How do you grip a surface that mixes greasy side chains with positive charge? That was the problem posed by this site on the mRNA interferase RelE/StbE from Bacteroidota. Its helices and a neighboring strand set valine, leucine, isoleucine and phenylalanine among lysines and an arginine, residues with oily stems and charged tips that are costly to bury.

The target sequence was: MKIEFTKKFQKQVVKSADRATKKKLLDIIQQTQQANSLNNIRKLKKLKGYNNTYRIRLGDYRIGIYIQKDTVIFAAFDHRSDIYKYFP

The starting binder, a nanobody, was: QWQLVESGGGLVQAGGSLRLSCTASGFTSDPNLMGWYRQTAGNEREWVALIFSDGIILYADSVKGRFTISRDNAKNTVYLQMNSLKPEDTAVYYCTALELGRGGGFDDYWGQGTPVTVSS

Folding the sequences together gives this model.
């Protein structure tokens, strides 16, 4: 699947993710690039009440994504206690 | 005065190589993230390769194995070695940088772009 990043996501990764967390995030991005369908994306959950909006779990962090056709947009990255205050 | 200056673009035949350079000047510290985007006619900019100051690298799937990003932190310069070029790599290539400001905000920087044309 094609991957895109928002500026917000990039800034959040720079601000909040240490090297070990970035390596895990890289694995998730690579697995998503190679995935043929949503069912092949591990730890994915659809967010109730929103269209095309999902999250991926990464330990205590959450990755907020939108999915449009074959494109996965990485839109937010934050601690599970904070991300849903503004995402989606 | 904050600037990103790209160089190395041009016209090349398919199967050929180019090396792009981007130097960041006027920054007080190393940018936290540098990288390359490209834009083809009629499309939005798409990421090509990103490199964090701690050495973590991301590649778009379309360039993986053909392009190599590297960074010289002492010179605040990022390089993009582009090998096995294809006509679909034809685009304007933009250098980008993110720097964490003193107030905890981020400054987002872009170069003017360097055109790359890959002919068949």
């Amino acid at each position: 699947m094609k991957i895109e990043f928002t500026k917000k996501f990039q800034k959040q990764v720079v601000k909040s993710a240490d090297r070990a967390t970035k390596k895990k995030l890289l694995d998730i991005i690579q697995q998503t690039q190679q995935a043929n369908s949503l069912n092949n994306i591990r730890k994915l959950k659809k967010l109730k009440g929103y269209n095309n909006t999902y999250r991926i779990r990464l330990g205590d962090y959450r990755i907020g994504i939108y999915i449009q056709k074959d494109t996965v947009i990485f839109a937010a990255f934050d601690h599970r206690s904070d991300i849903y205050k503004y995402f989606p | 005065q904050w600037q990103l200056v790209e160089s190395g673009g041009g016209l090349v035949q398919a199967g050929g190589s180019l090396r792009l350079s981007c130097t960041a000047s006027g920054f007080t510290s190393d940018p936290n993230l540098m990288g390359w985007y490209r834009q083809t006619a009629g499309n939005e900019r798409e990421w090509v390769a990103l490199i964090f100051s701690d050495g973590i690298i991301l590649y778009a799937d379309s360039v993986k194995g053909r392009f190599t990003i590297s960074r010289d932190n002492a010179k605040n310069t990022v390089y993009l070695q582009m090998n096995s070029l294809k006509p679909e790599d034809t685009a304007v290539y933009y250098c980008t940088a993110l720097e964490l400001g003193r107030g905890g905000g981020f400054d987002d920087y872009w170069g003017q772009g360097t055109p790359v044309t890959v002919s068949s």

None of these binders was made or tested; their structures and binding outcomes are all predictions. A script chose the swaps and applied each set to the current lead, the best design so far. Swaps always refer to the binder, and numbering runs sequentially along each chain, not by an antibody scheme.

## Candidate 1: positions 33 and 54

Once L33→T/D54→I was introduced, the nanobody became a far weaker binder in the prediction. Its L33 had rested against target Q10, while D54, in CDR2, had made a salt bridge to target K22 and a backbone hydrogen bond with R19. The variant could not be placed reliably. Removing an acid from that basic patch was a plausible cause, though either swap could have contributed.

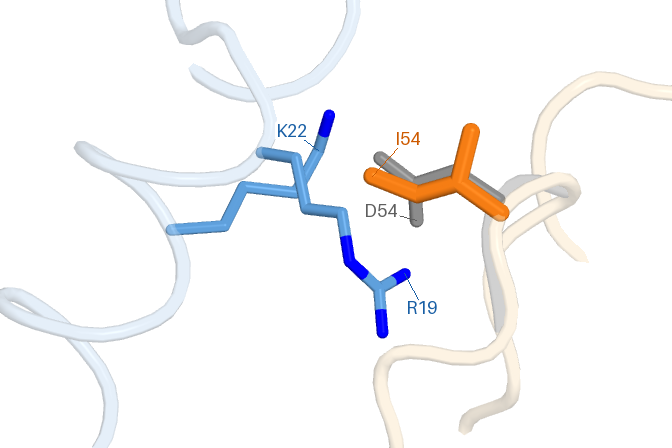
D54→I near target R19 and K22, overlaid on the earlier pose, with the old side chain gray, the new one orange and target residues blue. Dashes in these pictures mark polar contacts in a single prediction; the description keeps to bonds found in a majority of the models.

## Candidate 2: positions 100 and 106

Here's what L100→K/F106→V did to this binder: it raised predicted affinity. In CDR3, L100 had made no lasting contact, but K100 lay against target K15 and hydrogen-bonded to its backbone. A backbone carbonyl can give lysine a partner even on a positive surface. The smaller V106 still covered target K11, V14 and K15. Both swaps were carried forward into the new lead.

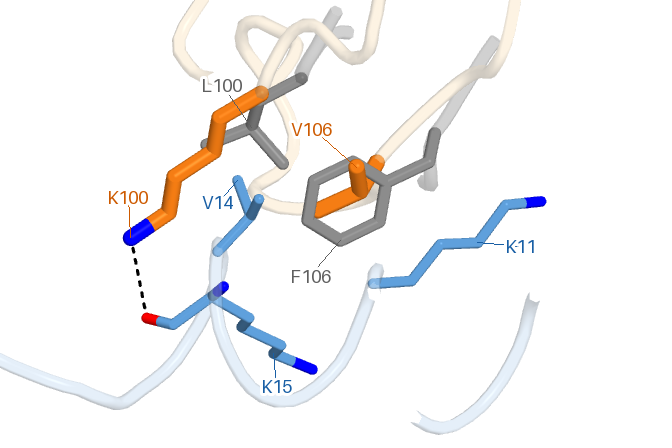
L100→K/F106→V with target K11, V14 and K15.

## Candidate 3: positions 56 and 106

On its own, the I56→E/V106→M variant was expected to bind less tightly than the current lead. Binder I56 had nestled against target R19, K22 and K23; glutamate formed no salt bridge there and met L26 instead. Perhaps those basic residues offered this position mainly their hydrocarbon stems. M106 gained a backbone hydrogen bond with target K11 but left K15, and binder K100 lost its hydrogen bond.

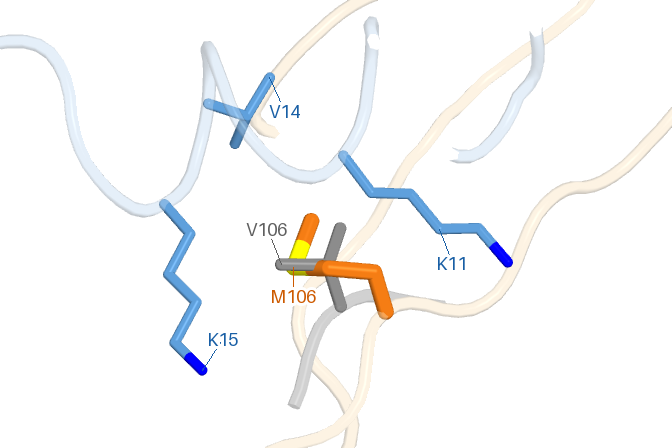
V106→M with target K11, V14 and K15.

## Candidate 4: positions 50, 104 and 108

Now, when it came to L50→Y/G104→T/D108→T, predicted binding got far worse. Y50 stayed on target F5 and added a hydrogen bond to Q10, while T104 found no steady partner. T108 gave up the aspartate's salt bridges to target K7 and K11, and framework W47 lost hold of target I3. Those losses probably outweighed the new bond.

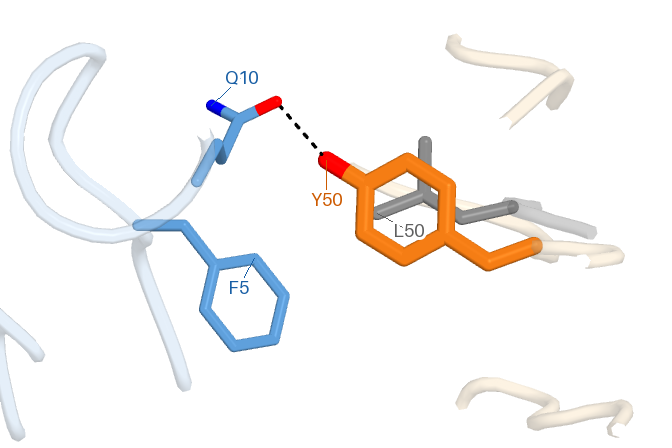
L50→Y with target F5 and Q10.

## Candidate 5: positions 100 and 106

Once K100→Q/V106→E was introduced, the nanobody became a weaker binder in the model. Q100 touched target V14 and K15 but lacked the lysine's bond to the backbone. E106 only grazed target K11, where valine had covered K11, V14 and K15, and binder D108 lost its salt bridge to K11. Opposite charge was apparently a poor substitute for close packing.

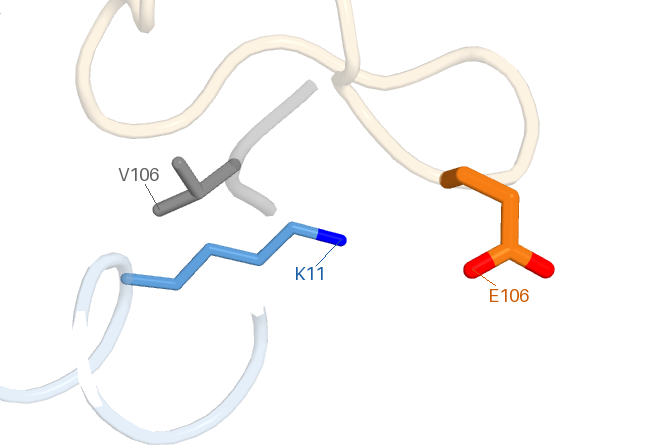
V106→E near target K11, with the old binder overlaid on the new pose.

## Candidate 6: positions 52 and 104

Here's what F52→S/G104→A did: it sharply lowered predicted affinity. Binder F52 had leaned on target V13 and K22, whereas G104 had only brushed K15. No trustworthy arrangement of the complex emerged. Trading a broad hydrophobic ring for a small hydroxyl group seemed the likelier cause, although the swaps were not separated.

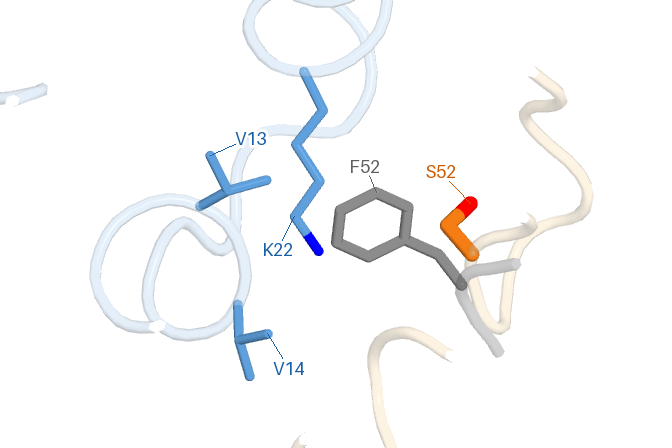
F52→S with target V13, V14 and K22.

## Candidate 7: positions 52, 54 and 100

Taken as a whole, the F52→Y/D54→Y/K100→T variant was predicted to bind far less tightly than the current lead. Y52 kept target V13 and hydrogen-bonded to Q10, but left K22. Y54 lay against target R19 without the aspartate's salt bridges to R19 and K22, and T100 no longer reached K15. The binder also shifted, and framework Y37 lost its own bond to target Q10.

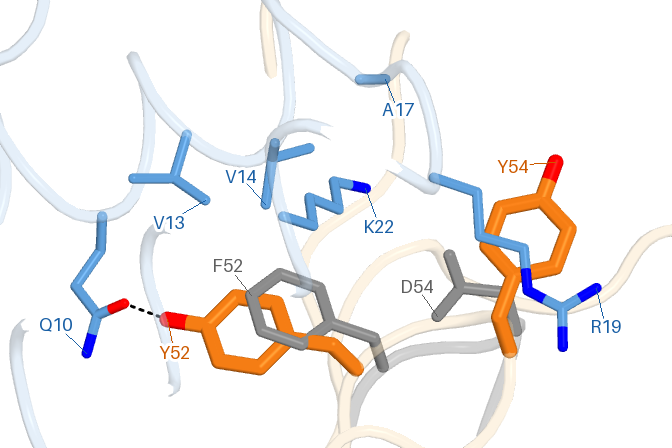
F52→Y/D54→Y with target Q10, V13, V14, A17, R19 and K22.

## Candidate 8: positions 54 and 104

When it came to D54→Y/G104→H, modelled binding got much worse. H104 picked up a backbone hydrogen bond with target K15, but Y54 again exchanged salt bridges for simple contact with target R19. Binder F52 and I56 both left target K22 and met L26. Together with the earlier swaps at 54, this suggested that the aspartate helped hold CDR2 in place.

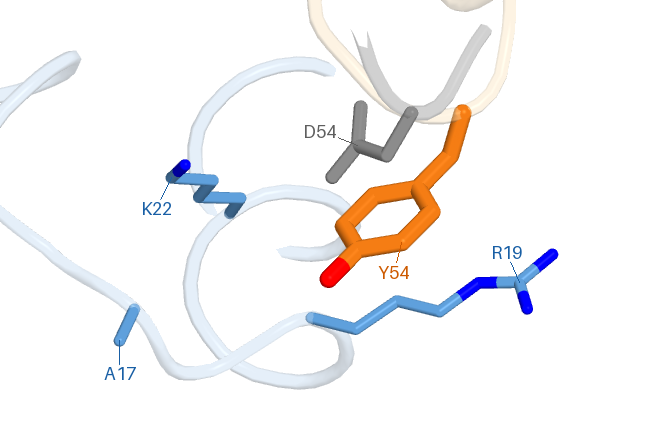
D54→Y with target A17, R19 and K22.

## Candidate 9: positions 56 and 57

Once I56→L/I57→S was introduced, the nanobody became a tighter binder by prediction. L56 kept the contacts with target R19, K22 and K23, and S57 merely skimmed L26 and Q30. Next door, binder L58 gained target F5 and Q30, while framework E46 lost its salt bridge to target K2. CDR2 may have settled more comfortably, but the contacts gave no clear explanation. This became the current lead.

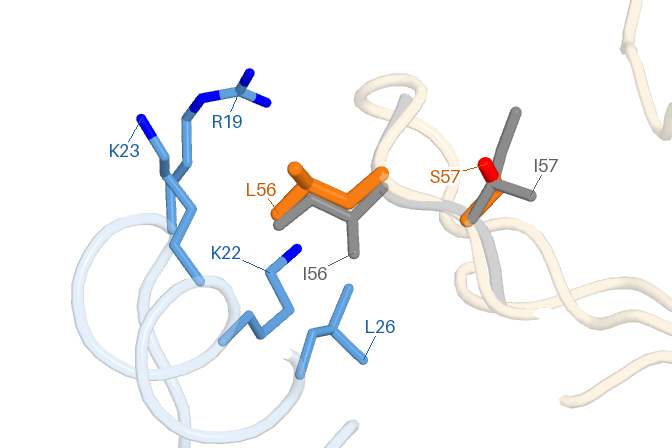
I56→L/I57→S with target R19, K22, K23 and L26.

## Candidate 10: positions 31, 58 and 105

Here's what P31→L/L58→T/G105→D did to the binder: it raised computed affinity. Positions 31 and 105 had no stable target contact before or after. T58 retained target L26 but gave up F5, I29 and Q30, while binder L33 regained target Q10. The contacts did not explain the gain; replacing a proline and a glycine might have altered the loops' preferred shapes. All three swaps were carried forward.

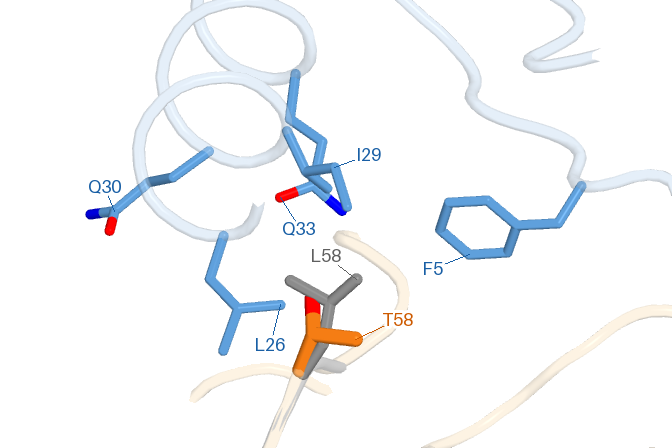
L58→T with target F5, L26, I29, Q30 and Q33.

## Candidate 11: positions 52 and 57

On its own, the F52→I/S57→V variant was expected to bind much less tightly than the current lead. I52 touched target L26 in place of V13 and K22, and binder D54 lost its salt bridge to target R19. V57, like the serine, hardly met target L26. Hydrophobicity alone seemed insufficient at 52, where the ring's flat shape and reach probably mattered.

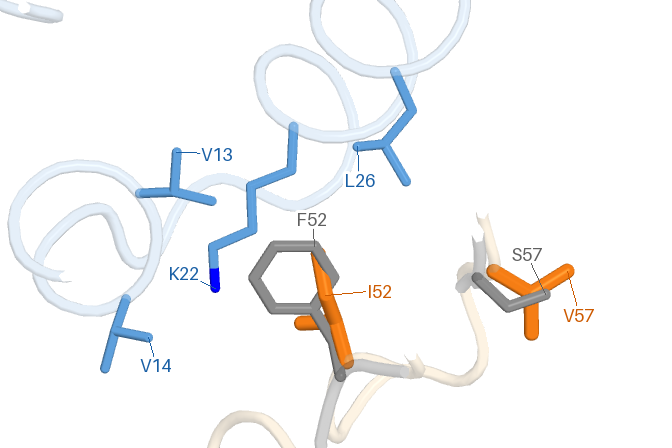
F52→I/S57→V with target V13, V14, K22 and L26.

## Candidate 12: positions 50, 100 and 108

Now, with L50→T/K100→I/D108→Y, predicted binding got far worse. In the current lead, L50 sat against target F5, K100 bonded to the backbone of target K15, and D108 paired with target K11. The swaps shrank the first side chain and removed the charges of the others. The resulting complex was too uncertain to show which change mattered most.

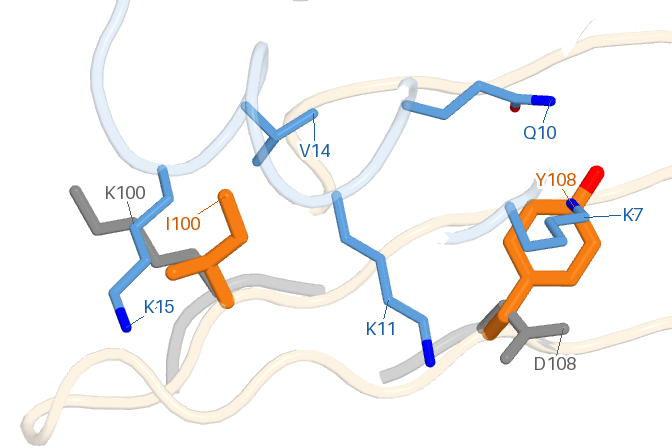
K100→I/D108→Y overlaid on the earlier pose, with target K7, Q10, K11, V14 and K15.

## Candidate 13: positions 52 and 59

Once F52→E/Y59→L was introduced, the design became a far weaker binder in the model. F52 had covered target V13 and K22, and Y59 had made a backbone hydrogen bond with target Q33. The new contacts could not be assigned reliably. A carboxylate is costly to strip of water, so placing one beside the target's valine was a likely problem.

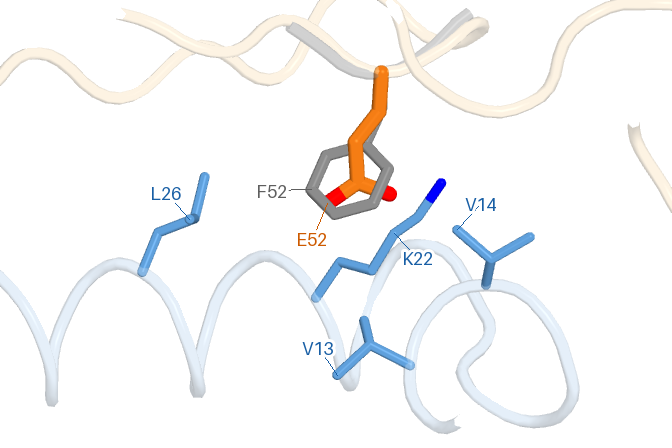
F52→E overlaid on the earlier pose, with target V13, V14, K22 and L26.

## Candidate 14: positions 57 and 100

Here's what S57→P/K100→E did: it greatly lowered predicted affinity. You might expect glutamate to suit target K15, but binder K100 had bonded to that residue's backbone, and a carboxylate cannot donate such a hydrogen bond. E100 made only glancing contact. P57 stayed at the fringe of target L26, though its rigid ring may also have strained CDR2.

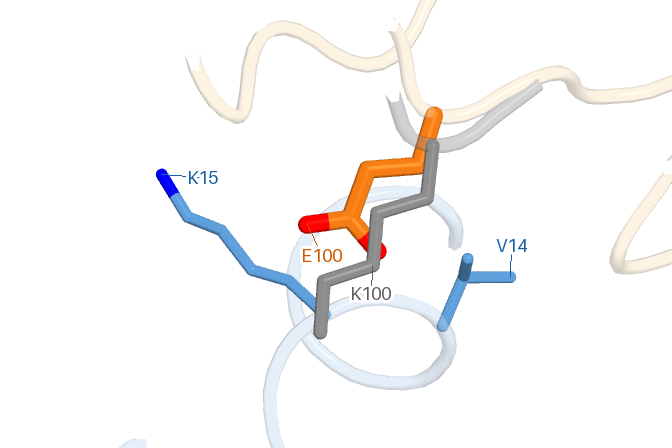
K100→E with target V14 and K15.

## Candidate 15: positions 57 and 58

Taken as a whole, the S57→T/T58→I variant was predicted to bind about as tightly as the current lead. T57 remained marginal beside target L26. I58 kept L26 and added target I29, while binder L33 lost target Q10. Extra hydrophobic contact here brought no evident benefit, and neither swap was kept.

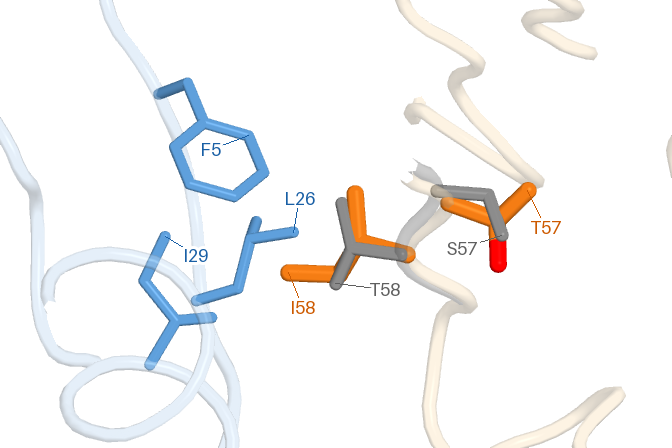
S57→T/T58→I with target F5, L26 and I29.

## Candidate 16: positions 59 and 106

When it came to Y59→S/V106→E, computed binding got worse. S59 preserved the backbone hydrogen bond with target Q33. E106, however, abandoned target K11, V14 and K15 and scarcely reached K7, while framework Y37 and W47 lost their hydrogen bonds to target Q10 and I3. As in candidate 5, glutamate seemed unable to take over valine's packing.

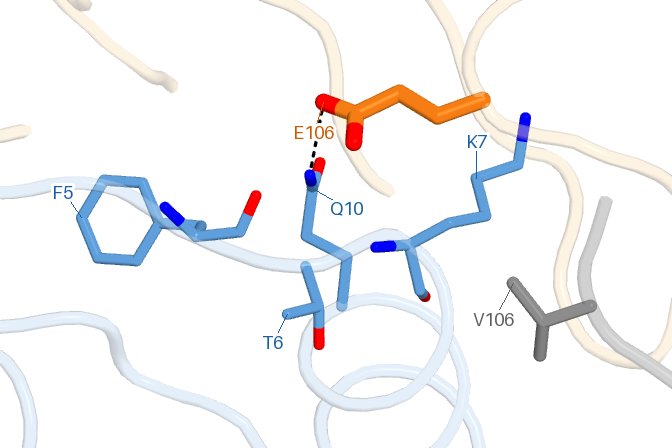
V106→E with target F5, T6, K7 and Q10, the old binder overlaid on the new pose.

## Candidate 17: positions 98 and 100

Once L98→Y/K100→I was introduced, the nanobody became a much weaker binder by prediction. Y98 kept target Q10 and V14 and added a hydrogen bond to Q10, but lost K11. I100 rested on target V14, its side chain unable to bond to the K15 backbone. CDR3 formed other backbone hydrogen bonds, which apparently did not compensate.

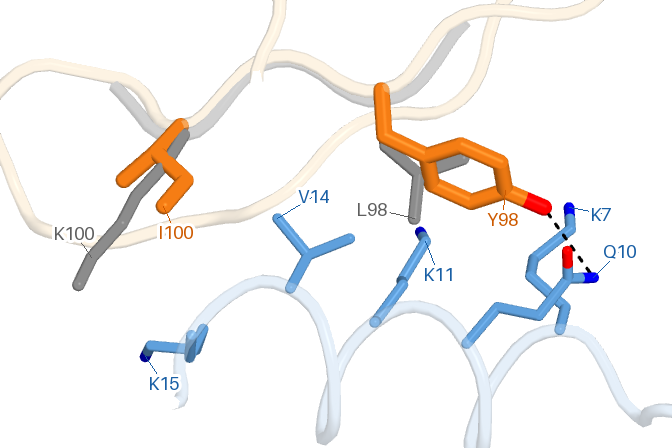
L98→Y/K100→I with target K7, Q10, K11, V14 and K15.

## The design and its lessons

The overall best was candidate 10: QWQLVESGGGLVQAGGSLRLSCTASGFTSDLNLMGWYRQTAGNEREWVALIFSDGLSTYADSVKGRFTISRDNAKNTVYLQMNSLKPEDTAVYYCTALEKGRGGDVDDYWGQGTPVTVSS

It carried P31→L/I56→L/I57→S/L58→T/L100→K/G105→D/F106→V. Its predicted binding was far better than the starting design's, and its interface was modelled with confidence.

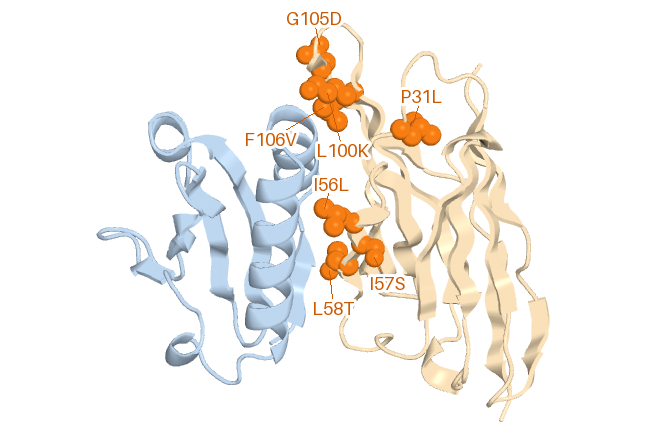
The whole final complex, with the target pale blue, the binder pale orange and side chains that differ from the start as orange spheres.

So what did this target want? Because swaps always came in groups, the answer for any single position is an inference. In CDR2, the predictions favored a phenyl ring at 52 against target V13 and K22, an aspartate at 54 pairing with target R19 and K22, and an aliphatic side chain at 56 along target R19, K22 and K23. Positions 57 and 58 allowed more variety.

In CDR3, they favored leucine at 98 and a compact valine at 106 over target K11 and V14, lysine at 100 reaching the backbone of target K15, and aspartate at 108 beside target K7 and K11. Binder W47 and L50 covered the target's strand, and binder Y37 bonded to target Q10.

The predictions argued against replacing binder F52, D54 or K100, or changing L50 and D108 together. They also discouraged giving up established contacts for a new tyrosine hydrogen bond, or putting glutamate at 56, 100 or 106 simply because the target is positive. Acids were favored where they formed salt bridges, and hydrophobic side chains where they could lie along the basic residues.